Mutating an antibody Fv against an IclR family transcriptional regulator

Target, a regulator from Gammaproteobacteria (possibly a single domain of it): MSKVITSTSGGRILRVLKALKGSSLSGRSNSELAKALDESPANINRALNTLIDEGLAQKLDNGRFALSVQVLQIAVAHSNEIARAQGRIDELNQRIIAGSR

Starting Fv: VH: EVQLQESGPSLVKPSQTLSLTCSVTGDSVTNGDWSWIRKFPGNKLEYMGYIDDDGGTYYHPSLKSRISITRDTSKNQYYLQLNSVTTEDTATYYCASSMLKVWGAGTTVTVSS VL: DIVLTQSPATLSVTPGDSVSLSCRASQSVDIFLHWYQQKSHESPRLLIKYADTRVSGIPSRFSGSGSGTDFTLSINSVETEDFGMYFCQQNYTEPTTFGGGTKLEIK

Predicted complex (target, then binder):
């Protein structure tokens, strides 16, 4: 099976997004991200700027970078959909149990 | 294993255009940044520019009016074109991968009449 | 452009000696200072990235230190294969620039 063609710049942006995990309060600096991901500071800056422009990252008051709340909103929206679906399943099960008595 | 190899003429006349090819094996020219660097007589290195994974380019400001870096993804090659050369463009030209991790062997180009 | 000044220009040593090569930047480059070795008739070889991080396969006798404007490449117990040119390079601020080099030669 041939390998799927992907976007190298897109992959870098997403790796930066993932590297911000766990640093939401203190943030991570460009130099920390560049060293951790083995990337140039220019490429890290471009990835961070892209993430900030898309609303997925933010620059903190201390000059470091962190995930924005929009990342959380995306995850919570998914969780809410699952919770609603489970609620409908639970309601149906209660009606089945009640009718079977 | 990533390998790079420069090819092109070793002698170019003043005012002509210098054209070099970098052939890449072991990686795709669409992965990361691909650079050109030159080394002048006297061991002075100058970074010339790069082409990135989206096809965008960066050029050294002193060369911006004369330089072009392009690529051909089907051949897995990228190219340097330097217009209106002078004897001051005599140098060894290198291609290199992202972060200048892997360099080609270099090709010496002499500009003289 | 950020100017990188390397000193000394030439360093003559006997194998077994330990040496330090200096690279000074005209303004801060943070940790984005990298060291290369170039032997005669060879292309440059990356030794140290991010000021202090040795590239895989580089002998442990090579080490780097510094941040900001002052950087050092150290070679502990120079071996005969280590003679050649050493360059520093910064990629903190575009354009990328290189130092003038230090020639390590046998005494």

Binder residues are marked HC (heavy chain) or LC (light chain), and unmarked residues are the target's. Numbering runs sequentially along each chain rather than following an antibody scheme.

The site is largely helical, with a loop at Asp38, Glu39 and Ser40. Initially, the HC faces Thr8, Ser9, Arg12, Asn43 and Arg46, the LC covers Ser31, Ala34, Lys35 and Pro41, and both reach the loop. All structures and effects on binding here are computational predictions, not measurements. Each mutant is built on, and compared with, the best design so far, called the template.

1. LC phenylalanine 32 to valine, in CDR-L1, is predicted to be tolerated, and the template stays. The ring lies against Ser31, Ala34 and Pro41, while the smaller valine no longer reaches Ala34. Elsewhere, HC Asp52 gains a salt bridge to Arg46 and some other contacts lapse. The ring appears dispensable here.

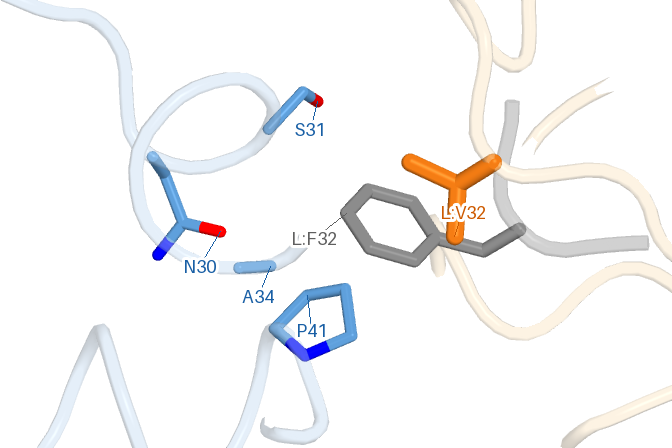
LC phenylalanine 32 to valine beside Ser31, Ala34 and Pro41, with the old side chain gray, the new one orange and target residues blue. In every panel, a dashed line is a polar contact in that particular model; the text goes by what most predictions agree on, which may be fewer bonds.

2. HC asparagine 31 to serine, in CDR-H1, is predicted to be neutral, so it is not kept. Asparagine hydrogen-bonds to Thr8, whereas the shorter serine only grazes it, suggesting that this bond contributes little.

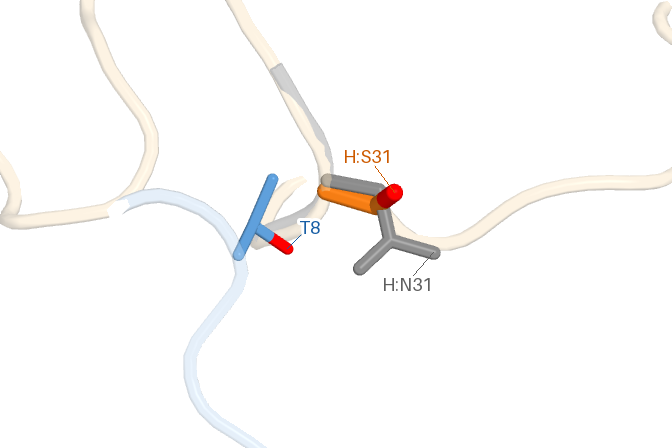
HC asparagine 31 to serine beside Thr8.

3. LC phenylalanine 32 to leucine is predicted to stabilize the complex, and this mutant becomes the template. Like valine, leucine keeps Ser31 and Pro41 and gives up Ala34. This time, though, LC Asp30 settles against Ser31 and LC Asn91 against Pro41, while LC Tyr50 loses its hydrogen bond to the Glu39 backbone. Leucine's shape may let its neighbors fit better than either the ring or valine does.

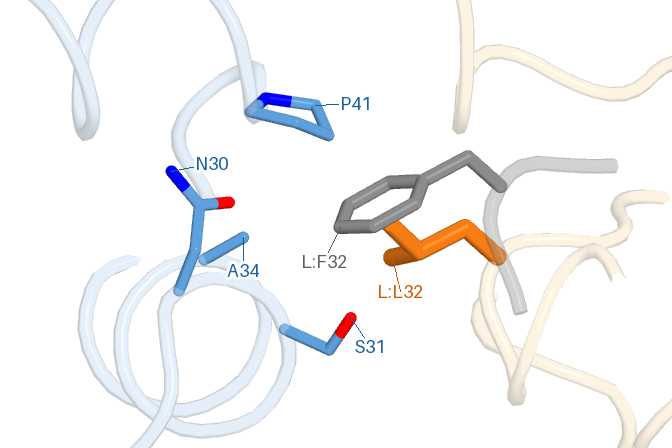
LC phenylalanine 32 to leucine beside Ser31, Ala34 and Pro41.

4. LC tyrosine 50 to phenylalanine, in CDR-L2, is predicted to be advantageous and is carried forward. Removing the hydroxyl costs hydrogen bonds to Asp38 and the Ala34 backbone, but the ring rests against Ala34, Lys35 and Asp38. HC Asp33 also gains a salt bridge to Arg46, and HC Asp53 a hydrogen bond to Thr8. A hydroxyl must shed water to enter an interface, and its bonds here may not repay that cost.

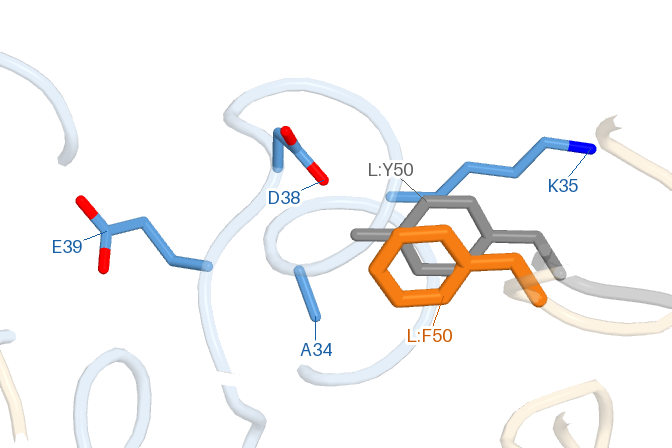
LC tyrosine 50 to phenylalanine beside Ala34, Lys35 and Asp38.

5. This mutant combines HC asparagine 31 to phenylalanine, HC aspartate 33 to tryptophan, LC leucine 32 to phenylalanine and LC glutamate 94 to aspartate. It is predicted to destabilize the complex severely and is dropped. HC Trp33 leans on Asn43 but loses aspartate's hydrogen bond there and its salt bridge to Arg46. HC Phe31 stays against Thr8, LC Phe32 regains Ala34, and LC Asp94 loses a faint contact with Ala42. The missing polar bonds are plausible culprits, though no mutation is isolated.

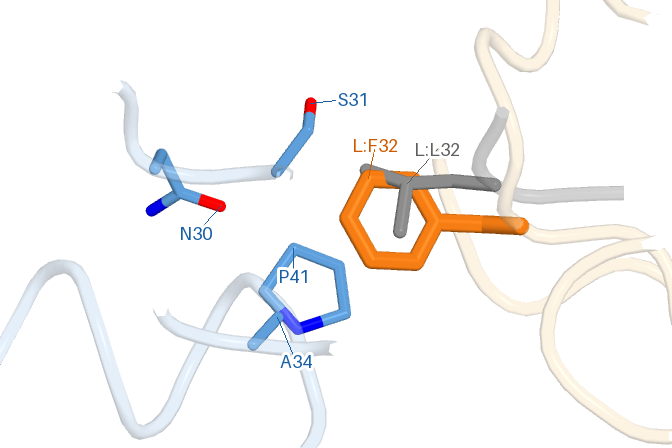
LC leucine 32 to phenylalanine beside Ser31, Ala34 and Pro41.

6. LC phenylalanine 50 to leucine is predicted to be very damaging, so the template stands. The mutant cannot be placed reliably on the target, leaving no new contacts to read. Leucine is also hydrophobic, so the broad, flat ring may be what suits Ala34, Lys35 and Asp38.

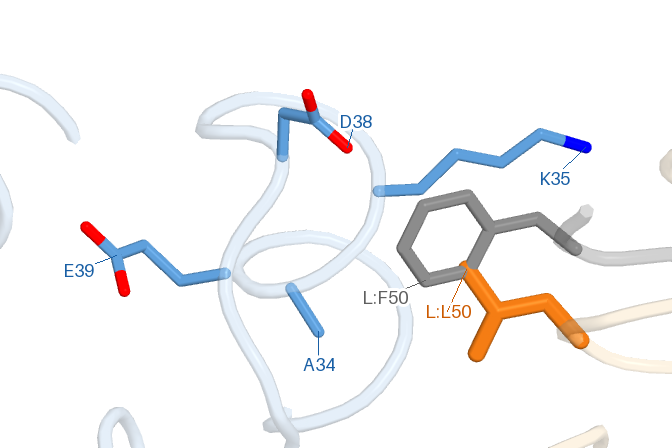
LC phenylalanine 50 to leucine beside Ala34, Lys35 and Asp38.

7. HC asparagine 31 to serine, now on the updated template, is again predicted to be tolerated and is not adopted. Asparagine's packing against Thr8 fades to a light touch, and HC Thr30 and HC Asp53 lose their hydrogen bonds to it. Thr8 seems to be a minor anchor.

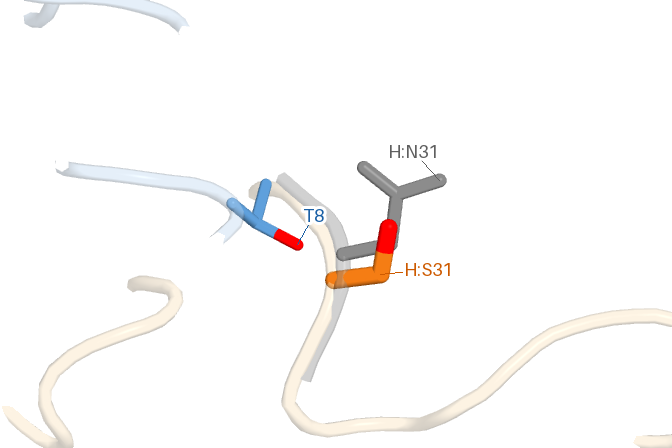
HC asparagine 31 to serine beside Thr8.

8. For HC aspartate 52 to tyrosine, in CDR-H2, the prediction is no appreciable change, and the template stays. A salt bridge to Arg46 gives way to ring packing against it, and the same Thr8 bonds disappear. Aromatic rings often lie well against arginine, which may offset the lost charge pairing.

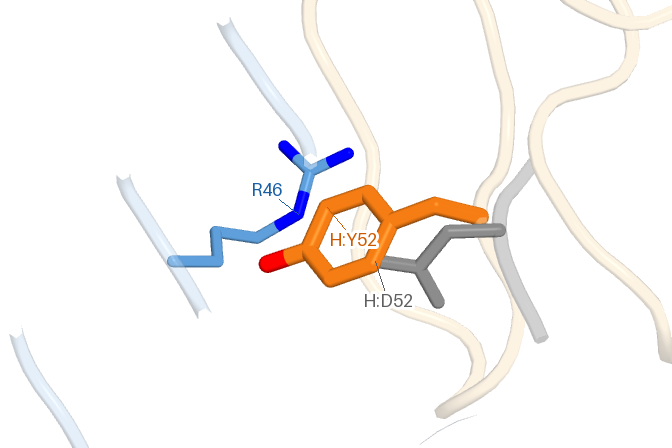
HC aspartate 52 to tyrosine beside Arg46.

9. Together, HC threonine 30 to valine, HC aspartate 53 to serine, LC leucine 32 to isoleucine and LC lysine 49 to valine are predicted to be highly damaging, and none is kept. HC Ser53 loses the salt bridge to Arg12, and LC Val49, in the framework, loses the one to Asp38. HC Val30 only brushes Thr8, while LC Ile32 keeps leucine's partners. The lost charge pairs may explain the decline, but their shares cannot be separated.

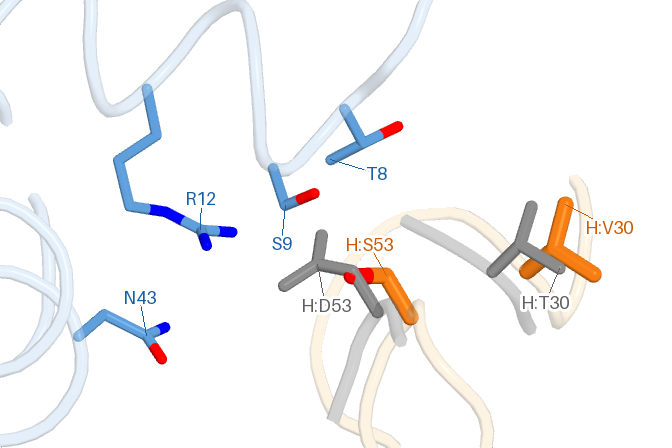
HC aspartate 53 to serine and HC threonine 30 to valine near Thr8, Ser9 and Arg12.

10. The mutant with HC valine 29 to isoleucine, HC aspartate 54 to glutamate, LC phenylalanine 50 to tyrosine and LC tyrosine 92 to methionine is predicted to destabilize the complex and is set aside. HC Glu54 keeps the Ser9 hydrogen bond and adds packing, while HC Ile29 and LC Met92 offer little or no contact. LC Tyr50 restores its hydrogen bonds, but the salt bridge from HC Asp33 to Arg46 disappears. This fits mutant 4's preference for phenylalanine, although the other mutations may contribute.

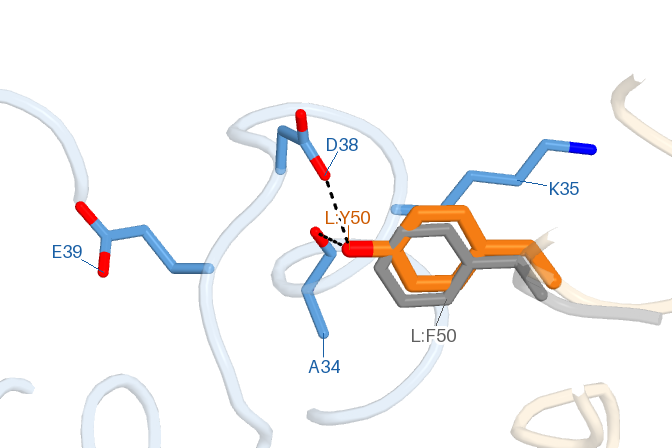
LC phenylalanine 50 to tyrosine beside Ala34, Lys35 and Asp38.

11. Combining HC aspartate 33 to alanine, HC aspartate 52 to asparagine, HC aspartate 54 to leucine and LC tyrosine 92 to arginine is predicted to destabilize the complex greatly. The template is retained. The HC substitutions remove hydrogen bonds to Asn43 and Ser9 and the salt bridges to Arg46, which also loses its bond to HC Tyr50. LC Arg92 only skims Pro41. Stripping so much negative charge from beside an arginine probably leaves it poorly compensated.

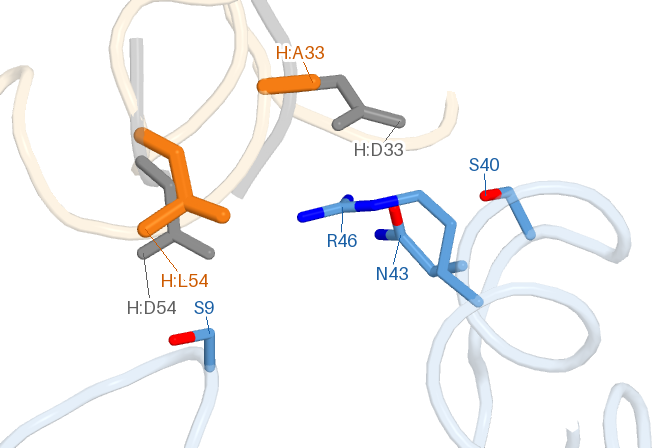
HC aspartate 33 to alanine and HC aspartate 54 to leucine near Ser9, Asn43 and Arg46.

12. As a group, HC asparagine 31 to serine, HC aspartate 52 to tyrosine, HC aspartate 54 to glutamate and LC proline 95 to asparagine are predicted to be advantageous, and all enter the template. HC Ser31 grazes Thr8, HC Tyr52 lies against Arg46, and HC Glu54 both bonds to and packs against Ser9. LC Asn95 makes no lasting contact, but its neighbor LC Glu94 now packs against Ala42 and forms a salt bridge with Arg46, which HC Asp33 releases. Removing proline may free CDR-L3 to make this reach. The first two mutations were neutral alone, so the gain could come from the others or from the combination.

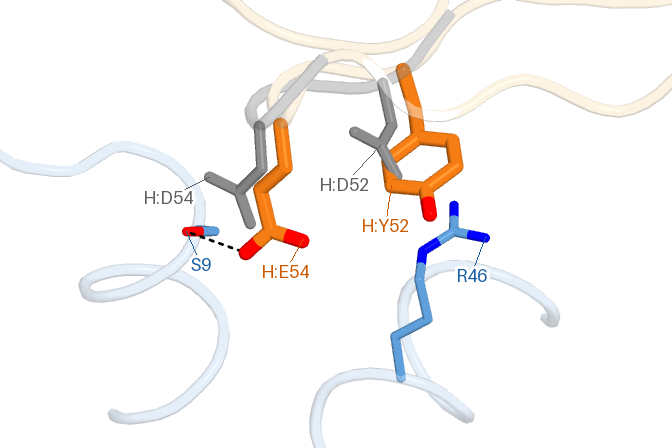
HC aspartate 54 to glutamate and HC aspartate 52 to tyrosine beside Ser9 and Arg46.

13. LC phenylalanine 50 to leucine is predicted to be very damaging on this template too, and is discarded. Once more, no reliable bound arrangement emerges, strengthening the inference that Ala34, Lys35 and Asp38 call for a ring.

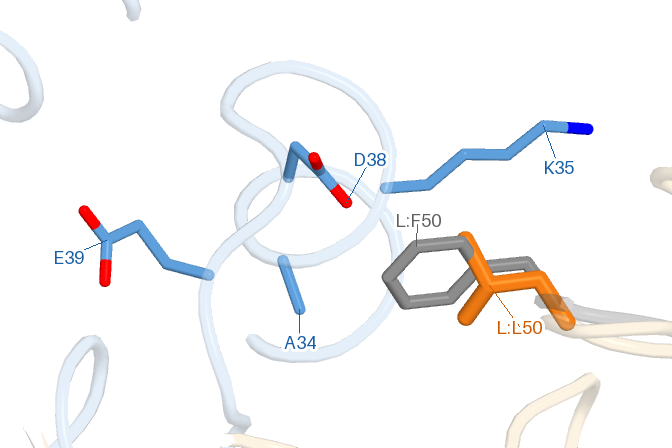
LC phenylalanine 50 to leucine beside Ala34, Lys35 and Asp38.

14. This mutant carries HC glutamate 54 to aspartate, LC isoleucine 31 to phenylalanine, LC asparagine 91 to aspartate and LC glutamate 94 to methionine. A large destabilization is predicted, and the template holds. HC Asp54 loses Ser9, and LC Met94 keeps Ala42 but cannot form the Arg46 salt bridge. LC Asp91 stays against Pro41, and LC Phe31 spreads from Lys35 onto Ser31 and Glu32. The added packing apparently cannot offset the polar losses, though any of these mutations could be at fault.

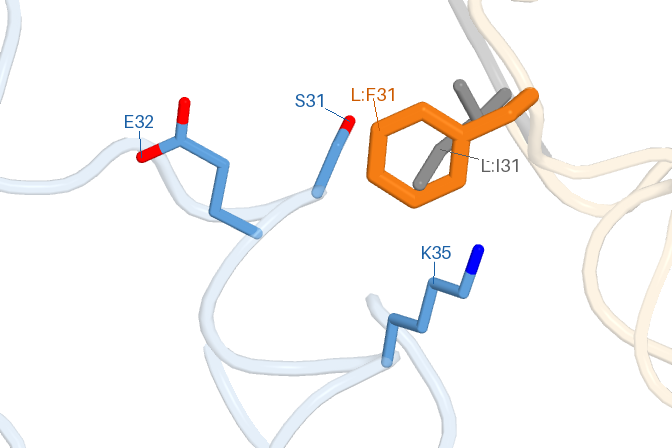
LC isoleucine 31 to phenylalanine beside Ser31, Glu32 and Lys35.

15. HC aspartate 33 to leucine, in CDR-H1, is predicted to be damaging and is not kept. Leucine is similar in size and still touches Asn43, but cannot hydrogen-bond to its amide. Filling the space seems insufficient.

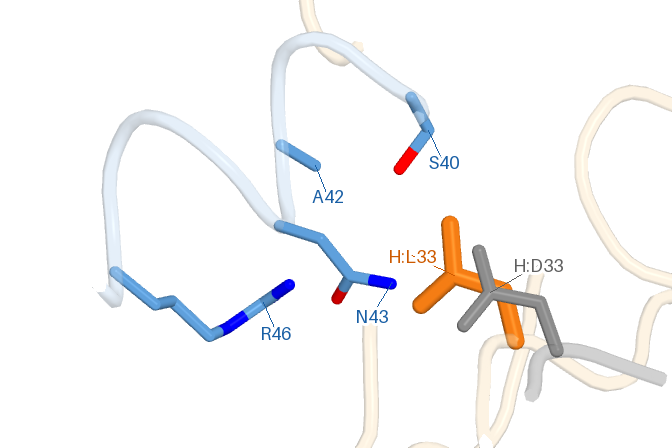
HC aspartate 33 to leucine near Asn43 and Arg46.

16. HC aspartate 33 to glycine is likewise predicted to destabilize the complex, leaving the template unchanged. Without a side chain, the position loses Asn43 altogether. Taken with leucine, this suggests that aspartate's hydrogen bond, and perhaps its charge, is what matters.

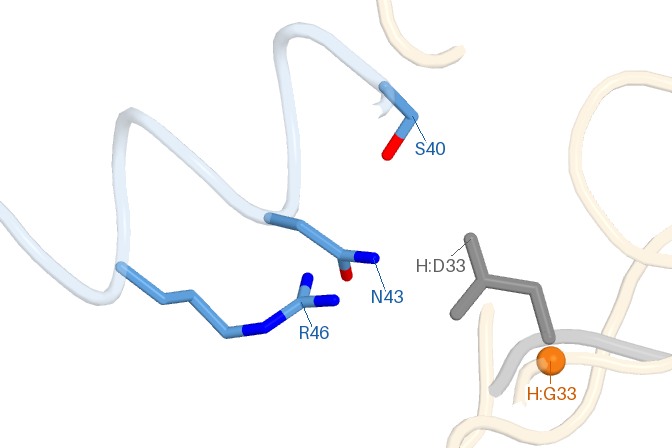
HC aspartate 33 to glycine near Asn43 and Arg46.

17. The combination of HC serine 31 to threonine, HC aspartate 33 to threonine, HC lysine 101 to asparagine and LC asparagine 91 to valine is predicted to be severely damaging and is dropped. HC Thr31 packs against Thr8 and LC Val91 keeps Pro41, but HC Thr33 only brushes Asn43. In CDR-H3, HC Asn101 loses the salt bridge to Asp38, which also slips away from LC Phe50. Losses at Asn43 and Asp38 may both contribute.

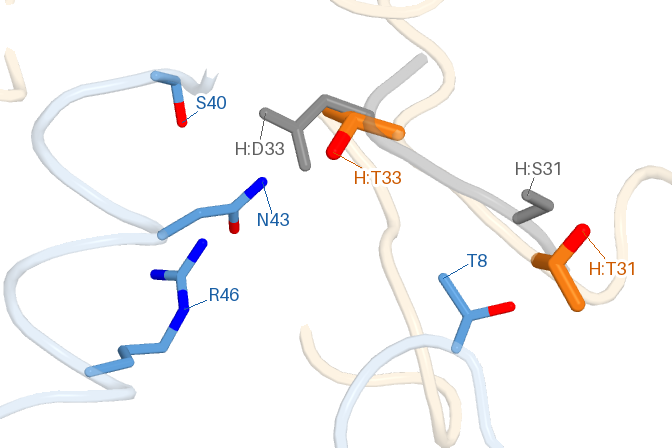
HC aspartate 33 to threonine and HC serine 31 to threonine near Thr8 and Asn43.

The best design overall is mutant 12, with HC Ser31, Tyr52 and Glu54 and LC Leu32, Phe50 and Asn95. It is predicted to form a much more stable complex than the starting Fv, with moderate confidence in the modelled interface.

Final Fv: VH: EVQLQESGPSLVKPSQTLSLTCSVTGDSVTSGDWSWIRKFPGNKLEYMGYIYDEGGTYYHPSLKSRISITRDTSKNQYYLQLNSVTTEDTATYYCASSMLKVWGAGTTVTVSS VL: DIVLTQSPATLSVTPGDSVSLSCRASQSVDILLHWYQQKSHESPRLLIKFADTRVSGIPSRFSGSGSGTDFTLSINSVETEDFGMYFCQQNYTENTTFGGGTKLEIK

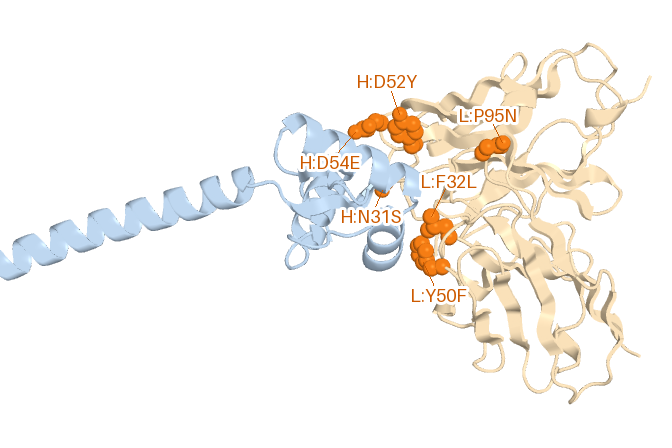
The whole final complex, with the target pale blue, the binder pale orange and side chains that differ from the start as orange spheres.

Against this target, the predictions most clearly favor phenylalanine at LC 50 over Ala34, Lys35 and Asp38, leucine at LC 32 against Ser31 and Pro41, and aspartate at HC 33 bonding to Asn43. HC 31 accepts asparagine or serine, and HC 52 accepts aspartate or tyrosine.

They also favor keeping charged and polar partners, although this evidence comes from combined mutations: HC Asp53 for Arg12, HC Glu54 for Ser9, LC Glu94 for Arg46, and HC Lys101 and LC Lys49 for Asp38. The bond from HC Tyr50 to Arg46, the salt bridge from LC Asp52 to Lys35 and HC Met99's packing against Glu39 and Ser40 complete the core of the modelled interface, but those residues were never mutated.

The predictions argue against leucine at LC 50 and, less strongly, tyrosine there. They also disfavor a hydrophobic or missing side chain at HC 33, and the removal of several charge pairs at once.